# Sequential substitutions in a helical minibinder against a DUF6176 family protein

The target is a DUF6176 family protein from Actinomycetes.

Target sequence: MRVELTRFRVQAGKQEEVAEWMEFLRSHMEAVQETLEPEQMYVETIFSETLDGIDYLYWYSVRGEGGTDLYESSHWLDAKHIEFWKSCIDPAFTPVDLTAQVTMMPARVIDSMHPLPQKQSPGSLPERKH

Starting binder sequence: SERIEELVRGYGRALRIIRGLFQRFLRRVRAAARARGEEGYEPFEDPFVREVYEDYLDIVESYRPAFRRNLAEILRDEAAAQ

Modelled complex:
């Protein structure tokens, strides 16, 4: 399990574009949810704040360490993410990669984060002898 | 210095994220082409793929001068403190 949090600054004057970005995600939630399972993205949350007149986006994620390849994914979602990133994120300010110290959750939640069964290793099986 | 290490770590993280998004986009575009039965699909001949690639390149190319400016500022600040 990997837990990450990264802070980005929003370009000056791009508040409307950020709002469009967030509304795009909310209005396409079913398609978004279909992309999360193959990536083993268990939680993805975007937080925002305004601090001293500067807007920030915080990208929080909890993901597993594997995934399944699927033929059917919404590649247009990735295209829109890149487009909005270009228009909204300020490259002039250093992104901040925050260190996760501790993650706490109930055992039943942890148990639900196991990867989907993968095909078993095809390794040599010993012959049974009578 | 610590400031330089944080600068490298932050921009490195951003670059890994955006590169991962584009690589995922490419994988999904190829998967969609296979699902349509399009053998011999060439992603970079697709105008849509080229448009997304240009957006990706614009992001990546914006980071180089931003990184240089921030590094120069750190070095100037450290020189002034000595």
């Amino acid at each position: 399990m990997r837990v990450e949090l990264t802070r980005f600054r929003v370009q000056a004057g791009k508040q409307e574009e950020v709002a469009e970005w967030m509304e795009f995600l909310r209005s396409h939630m079913e398609a978004v949810q279909e992309t999360l399972e193959p990536e083993q993205m268990y939680v993805e949350t975007i937080f925002s704040e305004t601090l001293d007149g500067i807007d920030y986006l915080y990208w929080y994620s909890v993901r597993g360490e594997g995934g399944t390849d699927l033929y059917e994914s919404s590649h247009w979602l990735d295209a829109k993410h890149i487009e909005f990133w270009k228009s909204c994120i300020d490259p002039a300010f250093t992104p901040v990669d925050l260190t996760a110290q501790v993650t706490m959750m109930p055992a039943r939640v942890i148990d639900s984060m196991h990867p989907l069964p993968q095909k078993q290793s095809p390794g040599s099986l010993p012959e049974r002898k009578h | 210095s610590e400031r330089i290490e944080e600068l490298v770590r932050g921009y490195g993280r951003a670059l890994r994220i955006i590169r991962g998004l584009f690589q995922r986009f490419l994988r999904r575009v190829r998967a969609a082409a296979r699902a349509r039965g399009e053998e011999g699909y060439e992603p970079f001949e697709d105008p849509f793929v080229r448009e997304v690639y240009e957006d990706y390149l614009d992001i990546v190319e914006s980071y180089r001068p931003a990184f240089r400016r921030n590094l120069a500022e750190i070095l100037r600040d450290e020189a002034a403190a000595q």

Every structure and every binding outcome described here is computed by a model; none has been measured in an experiment.

## 1. Tyrosine 11 to glutamate

Model output for tyrosine 11 to glutamate, made in the starting design: severely impaired binding to the target. Tyr11 sits on binder helix 1, where its side chain hydrogen-bonds to the backbone of target Pro91 and packs against target Thr94 and Pro95. Glu11 keeps only a slight touch on Thr94. A likely reason is that a charged, non-aromatic side chain suits this partly nonpolar patch poorly. The starting design remains the best design so far.

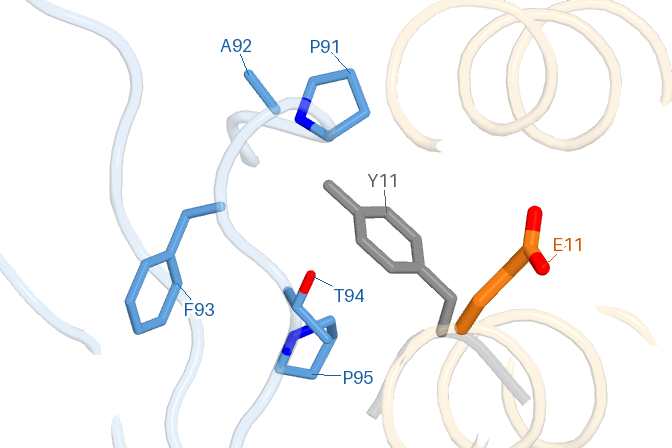
Close-up of tyrosine 11 to glutamate, with the old side chain in gray, the new one in orange and target residues including Pro91, Thr94 and Pro95 in blue. Only one of the repeated predictions is pictured each time, with dashes for its possible hydrogen bonds; some don't hold up in repeat predictions, and the text doesn't count them.

## 2. Tyrosine 63 to histidine

Benchmarked against the best design so far, the tyrosine 63 to histidine variant ranks lower for predicted binding. Tyr63, on binder helix 2, hydrogen-bonds to target Trp85 and packs on target Pro91. His63 still rests on Pro91 but loses the bond to Trp85. Elsewhere, binder Asn70 gains a hydrogen bond to target Thr94, while binder Arg28 loses its salt bridge with target Glu39. The smaller ring probably replaces only part of what tyrosine offers. The best design is unchanged.

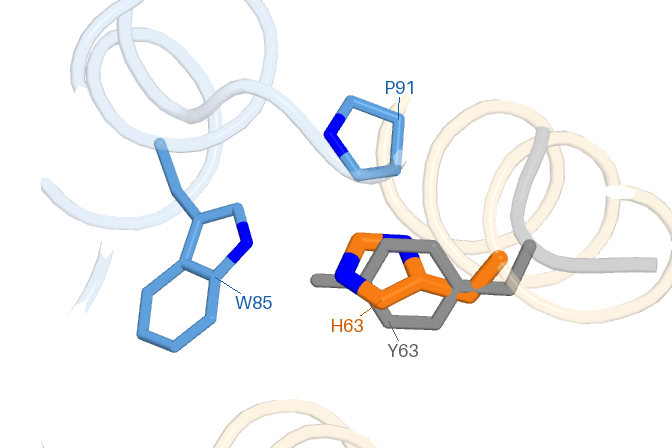
Close-up of tyrosine 63 to histidine, with target residues Trp85 and Pro91.

## 3. Tyrosine 11 to leucine

For the tyrosine 11 to leucine variant, the predicted strength of binding shrinks greatly. This step returns to the helix 1 position beside target Pro91, Thr94 and Pro95, this time with an uncharged, greasy side chain. Leu11 loses the hydrogen bond to the Pro91 backbone and the packing on Pro95, and only grazes Thr94. Hydrophobic character alone therefore seems insufficient here; leucine has neither the hydroxyl nor the aromatic ring of tyrosine. The best design so far still carries Tyr11.

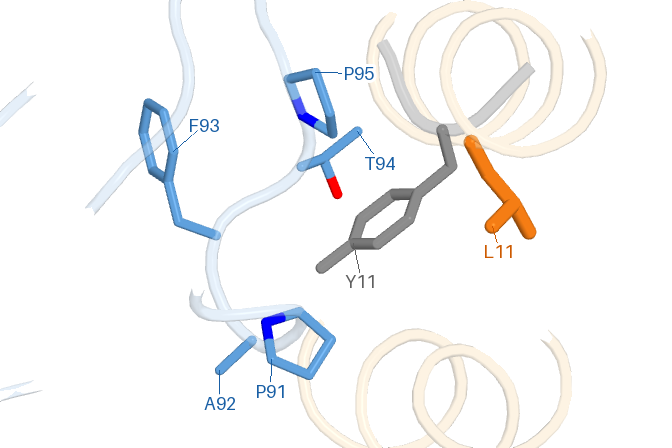
Close-up of tyrosine 11 to leucine, with target residues including Pro91, Thr94 and Pro95.

## 4. Arginine 9 to proline

Model output for arginine 9 to proline: severely impaired binding to the target. Arg9 lies on binder helix 1 and makes only slight contact with target Asp97, so little direct interaction is at stake. With Pro9, the model no longer places the binder on the target with any confidence. The probable cause is the backbone: proline disrupts a helix when placed within it, and this helix carries much of the interface. The substitution is not carried forward.

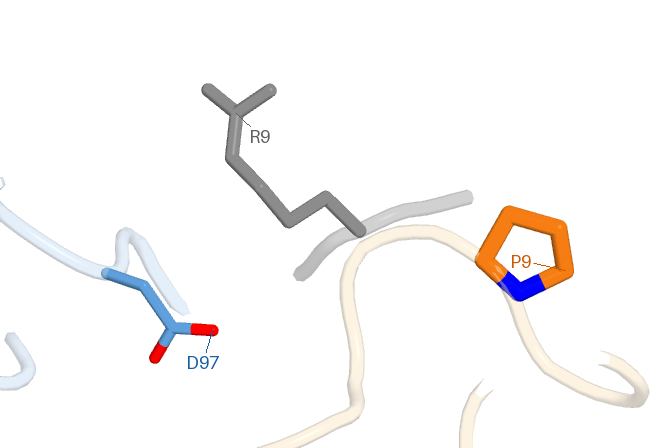
Close-up of arginine 9 to proline, with target residue Asp97.

## 5. Aspartate 55 to tyrosine

Benchmarked against the best design so far, the aspartate 55 to tyrosine variant ranks lower for predicted binding. Asp55, on binder helix 2, packs against target Lys86 and forms a salt bridge with it. Tyr55 keeps the packing on Lys86 and adds contact with target Glu83, but the salt bridge is gone. The larger surface apparently does not make up for losing a negative charge opposite a lysine. Asp55 stays in the best design.

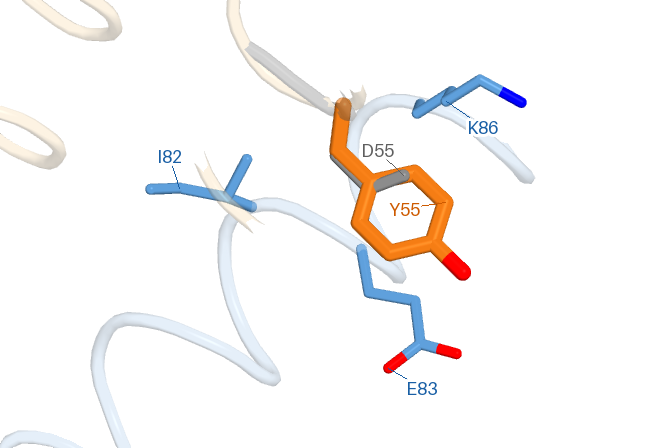
Close-up of aspartate 55 to tyrosine, with target residues Ile82, Glu83 and Lys86.

## 6. Asparagine 70 to valine

For the asparagine 70 to valine variant, the predicted strength of binding shrinks greatly. Asn70 sits on binder helix 2, and its side chain hydrogen-bonds to the backbone of target Ala92. Val70 cannot form that bond and makes only faint contact with target Ala92 and Thr94. Some contacts appear elsewhere, including binder Ile17 on target Phe8, without rescuing the prediction. The loss of a polar side chain facing a backbone partner is the likeliest explanation. The best design keeps Asn70.

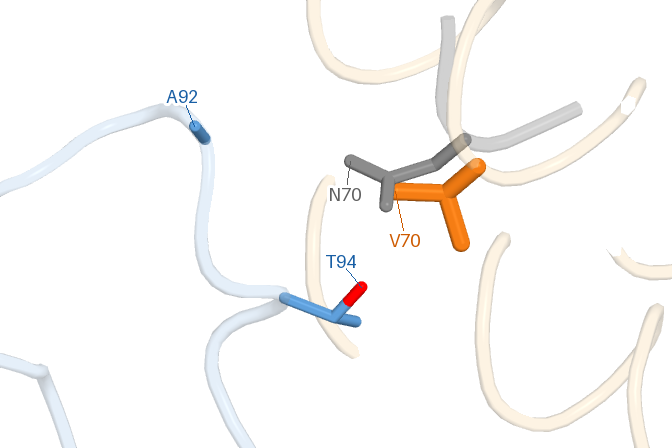
Close-up of asparagine 70 to valine, with target residues Ala92 and Thr94.

## 7. Tyrosine 11 to phenylalanine

Model output for tyrosine 11 to phenylalanine: severely impaired binding to the target. This is the most conservative of the three substitutions at position 11, since it keeps the aromatic ring and removes only the hydroxyl. Phe11 still packs on target Thr94, but it loses both the hydrogen bond to the Pro91 backbone and the packing on Pro95. Together with the glutamate and leucine variants, this suggests that the ring and the hydroxyl both matter in this design. Tyr11 is retained.

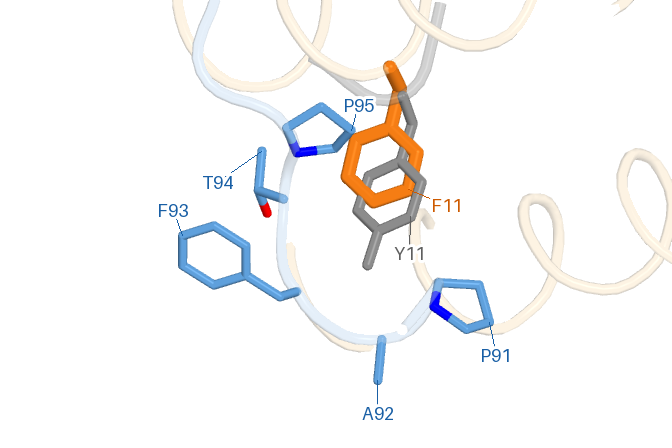
Close-up of tyrosine 11 to phenylalanine, with target residues including Pro91, Thr94 and Pro95.

## 8. Phenylalanine 48 to tyrosine

Benchmarked against the best design so far, the phenylalanine 48 to tyrosine variant ranks higher for predicted binding. Phe48, on binder helix 2, packs on target His75 and Ala79. Tyr48 preserves both contacts and adds a hydrogen bond to His75. Nearby, binder Arg27 gains a salt bridge with target Asp69, while binder Arg28 exchanges some of its contacts. The added hydroxyl beside a polar histidine plausibly accounts for the gain. This variant becomes the best design so far and is the parent of the next step.

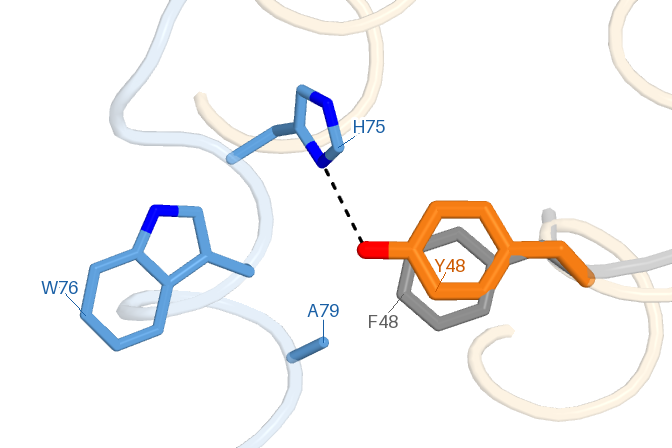
Close-up of phenylalanine 48 to tyrosine, with target residues His75, Trp76 and Ala79.

## 9. Alanine 32 to glutamate

For the alanine 32 to glutamate variant, the predicted strength of binding persists, with no clear difference from the best design so far. Ala32, on binder helix 1, packs on target Glu72. Glu32 gives up that contact and instead packs on target His75 and hydrogen-bonds to it. The new polar contact may simply offset the old one. The substitution is not carried forward, and Ala32 stays.

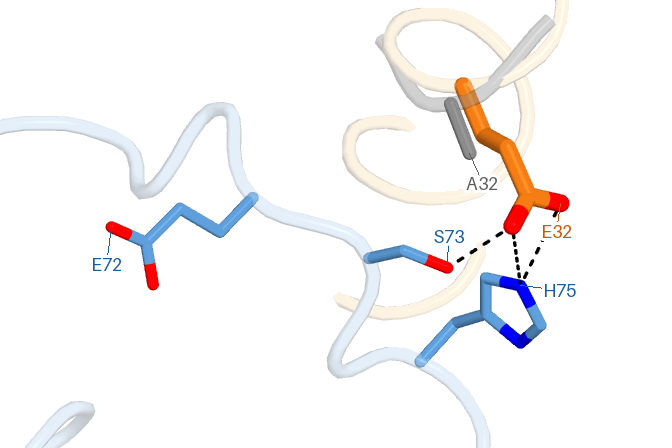
Close-up of alanine 32 to glutamate, with target residues Glu72, Ser73 and His75.

## 10. Arginine 28 to glutamine

Model output for arginine 28 to glutamine: impaired binding to the target. Arg28, on binder helix 1, forms salt bridges with target Glu39 and Asp78, hydrogen-bonds to Ser74 and packs on Asp69, Ser74 and His75. Gln28 retains the packing on Ser74 and His75 and hydrogen-bonds to the His75 backbone, but it has no charge with which to form the salt bridges. That missing positive charge, facing two acidic residues, is the probable cause. Arg28 stays in the best design.

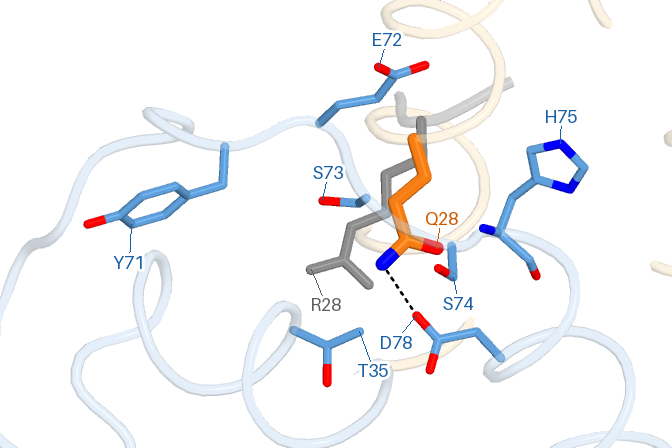
Close-up of arginine 28 to glutamine, with target residues including Asp69's neighbor Tyr71, Ser74, His75 and Asp78.

## 11. Arginine 24 to lysine

Benchmarked against the best design so far, the arginine 24 to lysine variant ranks about equally for predicted binding. Arg24, on binder helix 1, bridges target Glu39 and Asp78 and packs on Asp69. Lys24 keeps all of these contacts and adds packing on Asp78. Since both side chains are long and positively charged, an acidic surface can plausibly accept either one. The best design continues with Arg24.

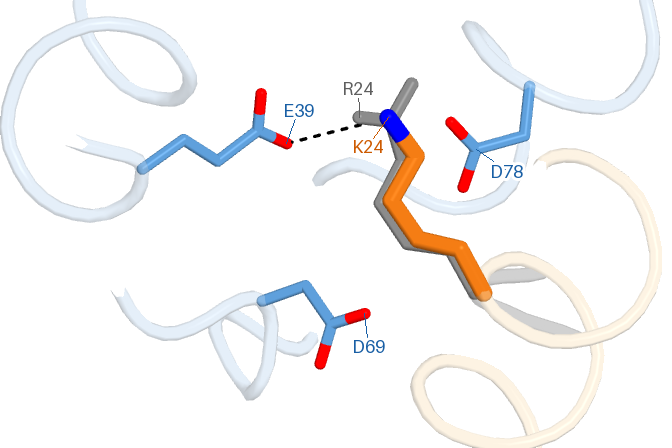
Close-up of arginine 24 to lysine, with target residues Glu39, Asp69 and Asp78.

## 12. Isoleucine 17 to valine

For the isoleucine 17 to valine variant, the predicted strength of binding persists at about the same level. Ile17 sits on binder helix 1 and packs on target Trp85, and Val17 does the same. The two side chains are both nonpolar and branched, differing by a single methylene group, so the similar result is unsurprising. Ile17 remains in the best design.

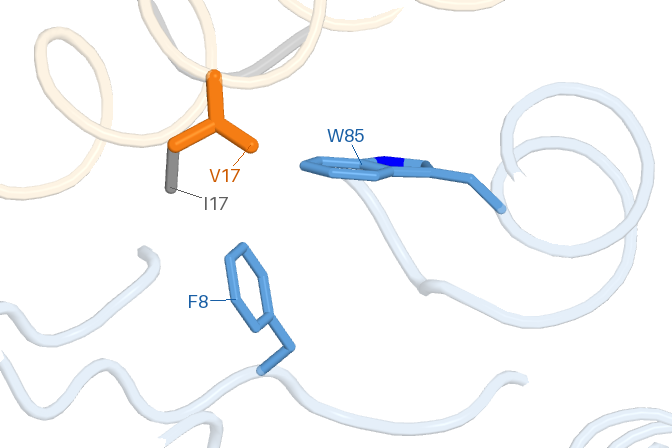
Close-up of isoleucine 17 to valine, with target residues Phe8 and Trp85.

## 13. Leucine 7 to alanine

Model output for leucine 7 to alanine: improved binding to the target. Leu7, near the start of binder helix 1, packs on target Thr94, whereas Ala7 makes no lasting contact. Binder Tyr11 also loses its hydrogen bond to the Pro91 backbone and its packing on Pro95. In return, binder Ile17 reaches Pro95, Tyr63 reaches Thr94 and Arg28 packs on Asp78. These exchanges do not clearly explain the gain, though the smaller side chain may let the neighboring contacts rearrange. The variant, carrying both Ala7 and Tyr48, becomes the best design so far.

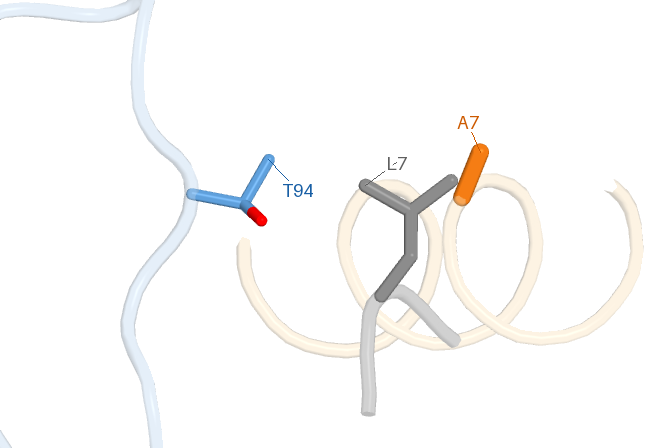
Close-up of leucine 7 to alanine, with target residue Thr94.

## 14. Alanine 66 to glycine

Benchmarked against the best design so far, the alanine 66 to glycine variant ranks much lower for predicted binding. Ala66, on binder helix 2, packs its small methyl group on target Ala92. Gly66 has no side chain and makes no lasting contact. Glycine also makes helices more flexible, so the damage may exceed the loss of one small contact. Ala66 is kept.

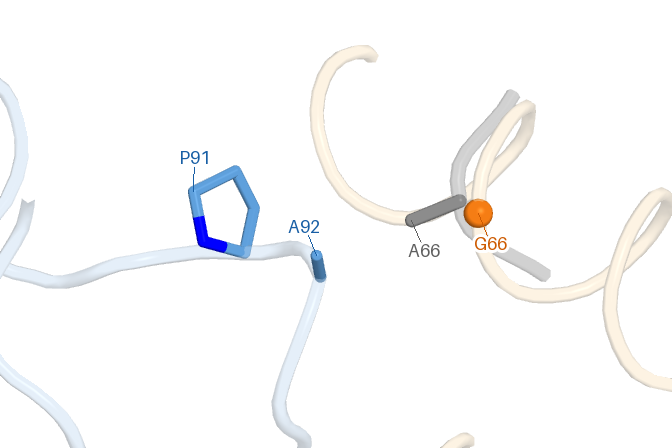
Close-up of alanine 66 to glycine, with target residues Pro91 and Ala92.

## 15. Arginine 34 to asparagine

For the arginine 34 to asparagine variant, the predicted strength of binding persists, about level with the best design so far. Arg34 is on binder helix 1 but has no steady contact with the target, and neither does Asn34. The only change noted is that binder Ala66 now also packs on target Pro91. A side chain that is not engaged at the interface can plausibly be exchanged at little cost. The best design retains Arg34.

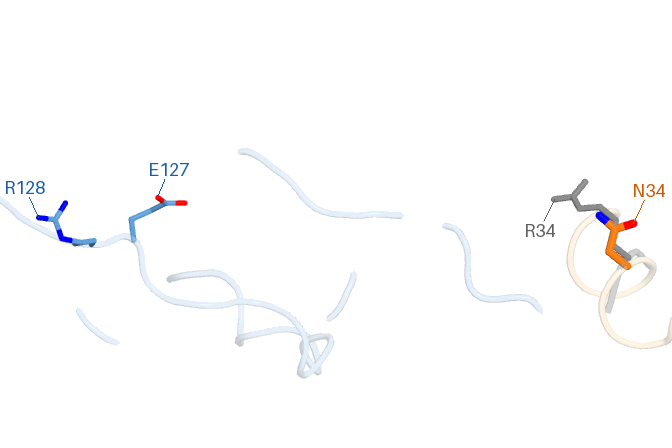
Close-up of arginine 34 to asparagine, with target residues Glu127 and Arg128.

## 16. Isoleucine 59 to tryptophan

Model output for isoleucine 59 to tryptophan: severely impaired binding to the target. Ile59, on binder helix 2, packs on target Ile82, Trp85 and Lys86. Trp59 keeps Trp85 and Lys86, loses Ile82, and adds packing on Ile89 and Pro91 with a hydrogen bond to the Ile89 backbone. Yet the whole binder shifts on the target, and the contacts of Ile17 with Pro95 and Tyr63 with Thr94 disappear. Tryptophan is probably too bulky for this site. Ile59 stays.

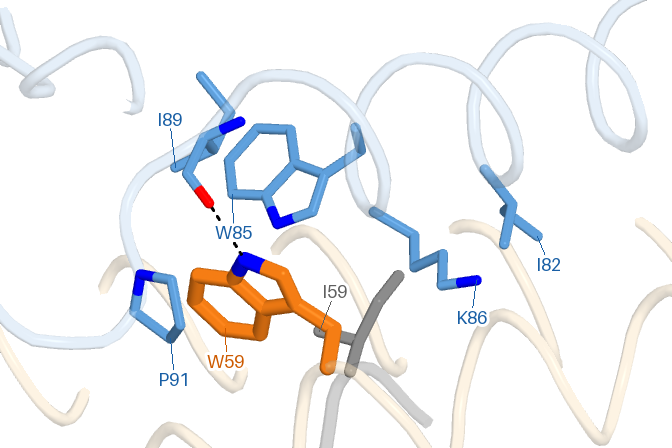
Close-up of isoleucine 59 to tryptophan, with target residues Ile82, Trp85, Lys86, Ile89 and Pro91.

## 17. Arginine 28 to valine

Benchmarked against the best design so far, the arginine 28 to valine variant ranks much lower for predicted binding. Arg28 now bridges target Glu39 and Asp78, hydrogen-bonds to Ser74 and the Asp69 backbone, and packs on Ser74, His75 and Asp78. Val28 retains only packing on His75, and the binder shifts position. A short, nonpolar side chain cannot satisfy such an acidic, polar surrounding, which likely explains the drop. Arg28 is retained.

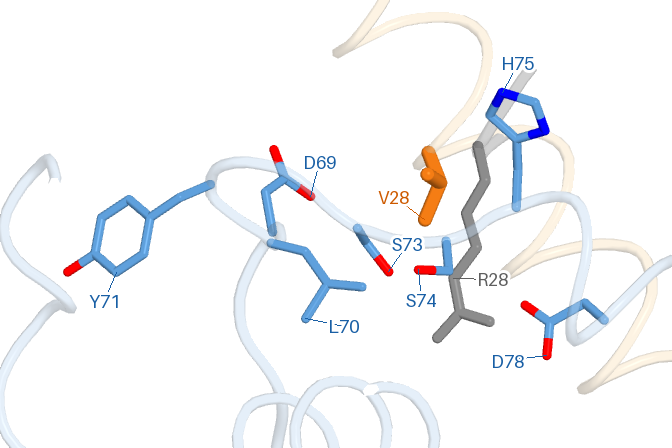
Close-up of arginine 28 to valine, with target residues including Asp69, Ser74, His75 and Asp78.

## 18. Tyrosine 48 to phenylalanine

For the tyrosine 48 to phenylalanine variant, the predicted strength of binding shrinks. This step reverses the earlier change on helix 2, now in the presence of Ala7. Phe48 still packs on target Ala79 but loses both the hydrogen bond to His75 and the packing against it. The result agrees with the earlier comparison, and the hydroxyl again appears to be the useful feature. Tyr48 stays.

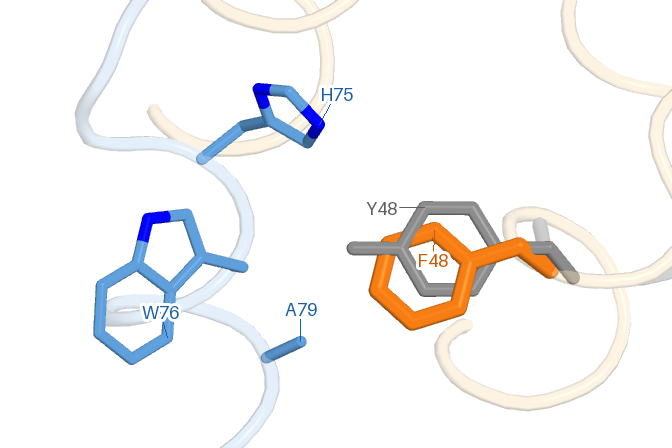
Close-up of tyrosine 48 to phenylalanine, with target residues His75, Trp76 and Ala79.

## 19. Isoleucine 18 to valine

Model output for isoleucine 18 to valine: impaired binding to the target. Ile18, on binder helix 1, packs on target Trp85, and Val18 still does. The differences lie elsewhere: binder Arg13 loses its salt bridge with target Asp97 and comes near the like-charged Arg2, while Ile17 and Tyr63 lose Pro95 and Thr94. Tyr11 regains its contacts with Pro91 and Pro95, without a net benefit. Valine's smaller size may weaken the fit, but the contacts leave this uncertain. The best design is unchanged.

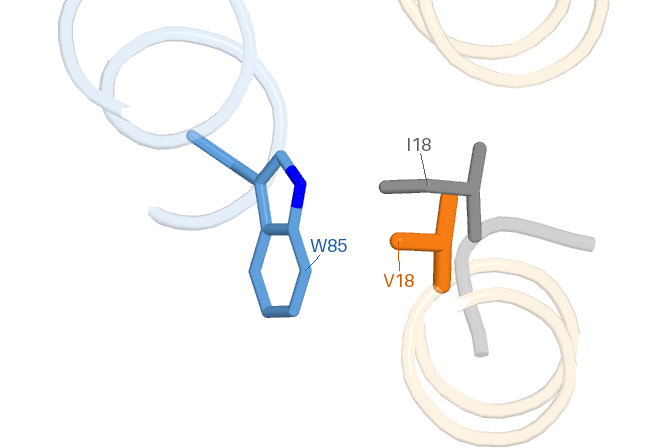
Close-up of isoleucine 18 to valine, with target residue Trp85.

## Final design and what the target favors

The overall best design is the starting binder with leucine 7 to alanine and phenylalanine 48 to tyrosine. Its predicted binding is far better than that of the starting design.

Final binder sequence: SERIEEAVRGYGRALRIIRGLFQRFLRRVRAAARARGEEGYEPFEDPYVREVYEDYLDIVESYRPAFRRNLAEILRDEAAAQ

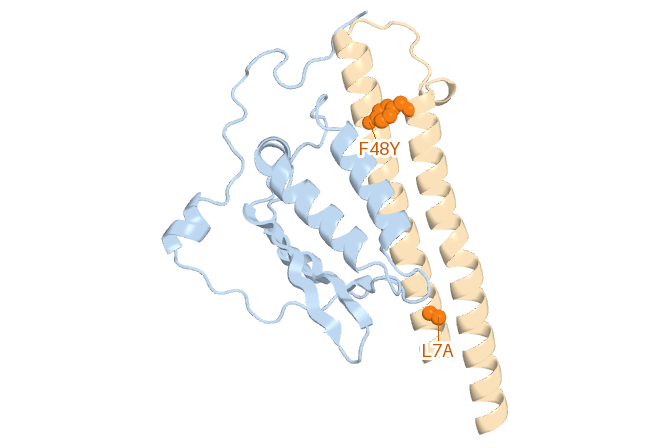
The whole final complex, with the target in pale blue, the binder in pale orange and the side chains that differ from the start as orange spheres.

The predictions favor a binder that matches two kinds of surface. Around target Glu39, Asp69 and Asp78, helix 1 needs positive charge. Position 28 favors arginine over glutamine or valine, whereas position 24 accepts arginine or lysine. On helix 2, aspartate at position 55 suits target Lys86 better than tyrosine does; Asp58 makes a similar salt bridge but is untested.

The nonpolar surface around target Ile82 and Trp85 favors medium-sized aliphatic side chains. Isoleucine is preferred to tryptophan at position 59 and to valine at position 18, while position 17 tolerates valine. Position 48 favors tyrosine, which can both pack on and hydrogen-bond to target His75; this held in both directions of the exchange.

Near target Pro91 and Ala92, the predictions favor Tyr63 over histidine, Asn70 over valine and Ala66 over glycine. Tyr11 outperformed glutamate, leucine and phenylalanine in the starting design, but its contacts there are absent from the final one, so its present importance is unclear. Alanine is favored at position 7, for reasons the contacts do not settle.

What to avoid, on these predictions, is proline within helix 1, loss of charge opposite charged target residues, and excess bulk at position 59. Changes away from the contact surface, as at position 34, appear to matter little.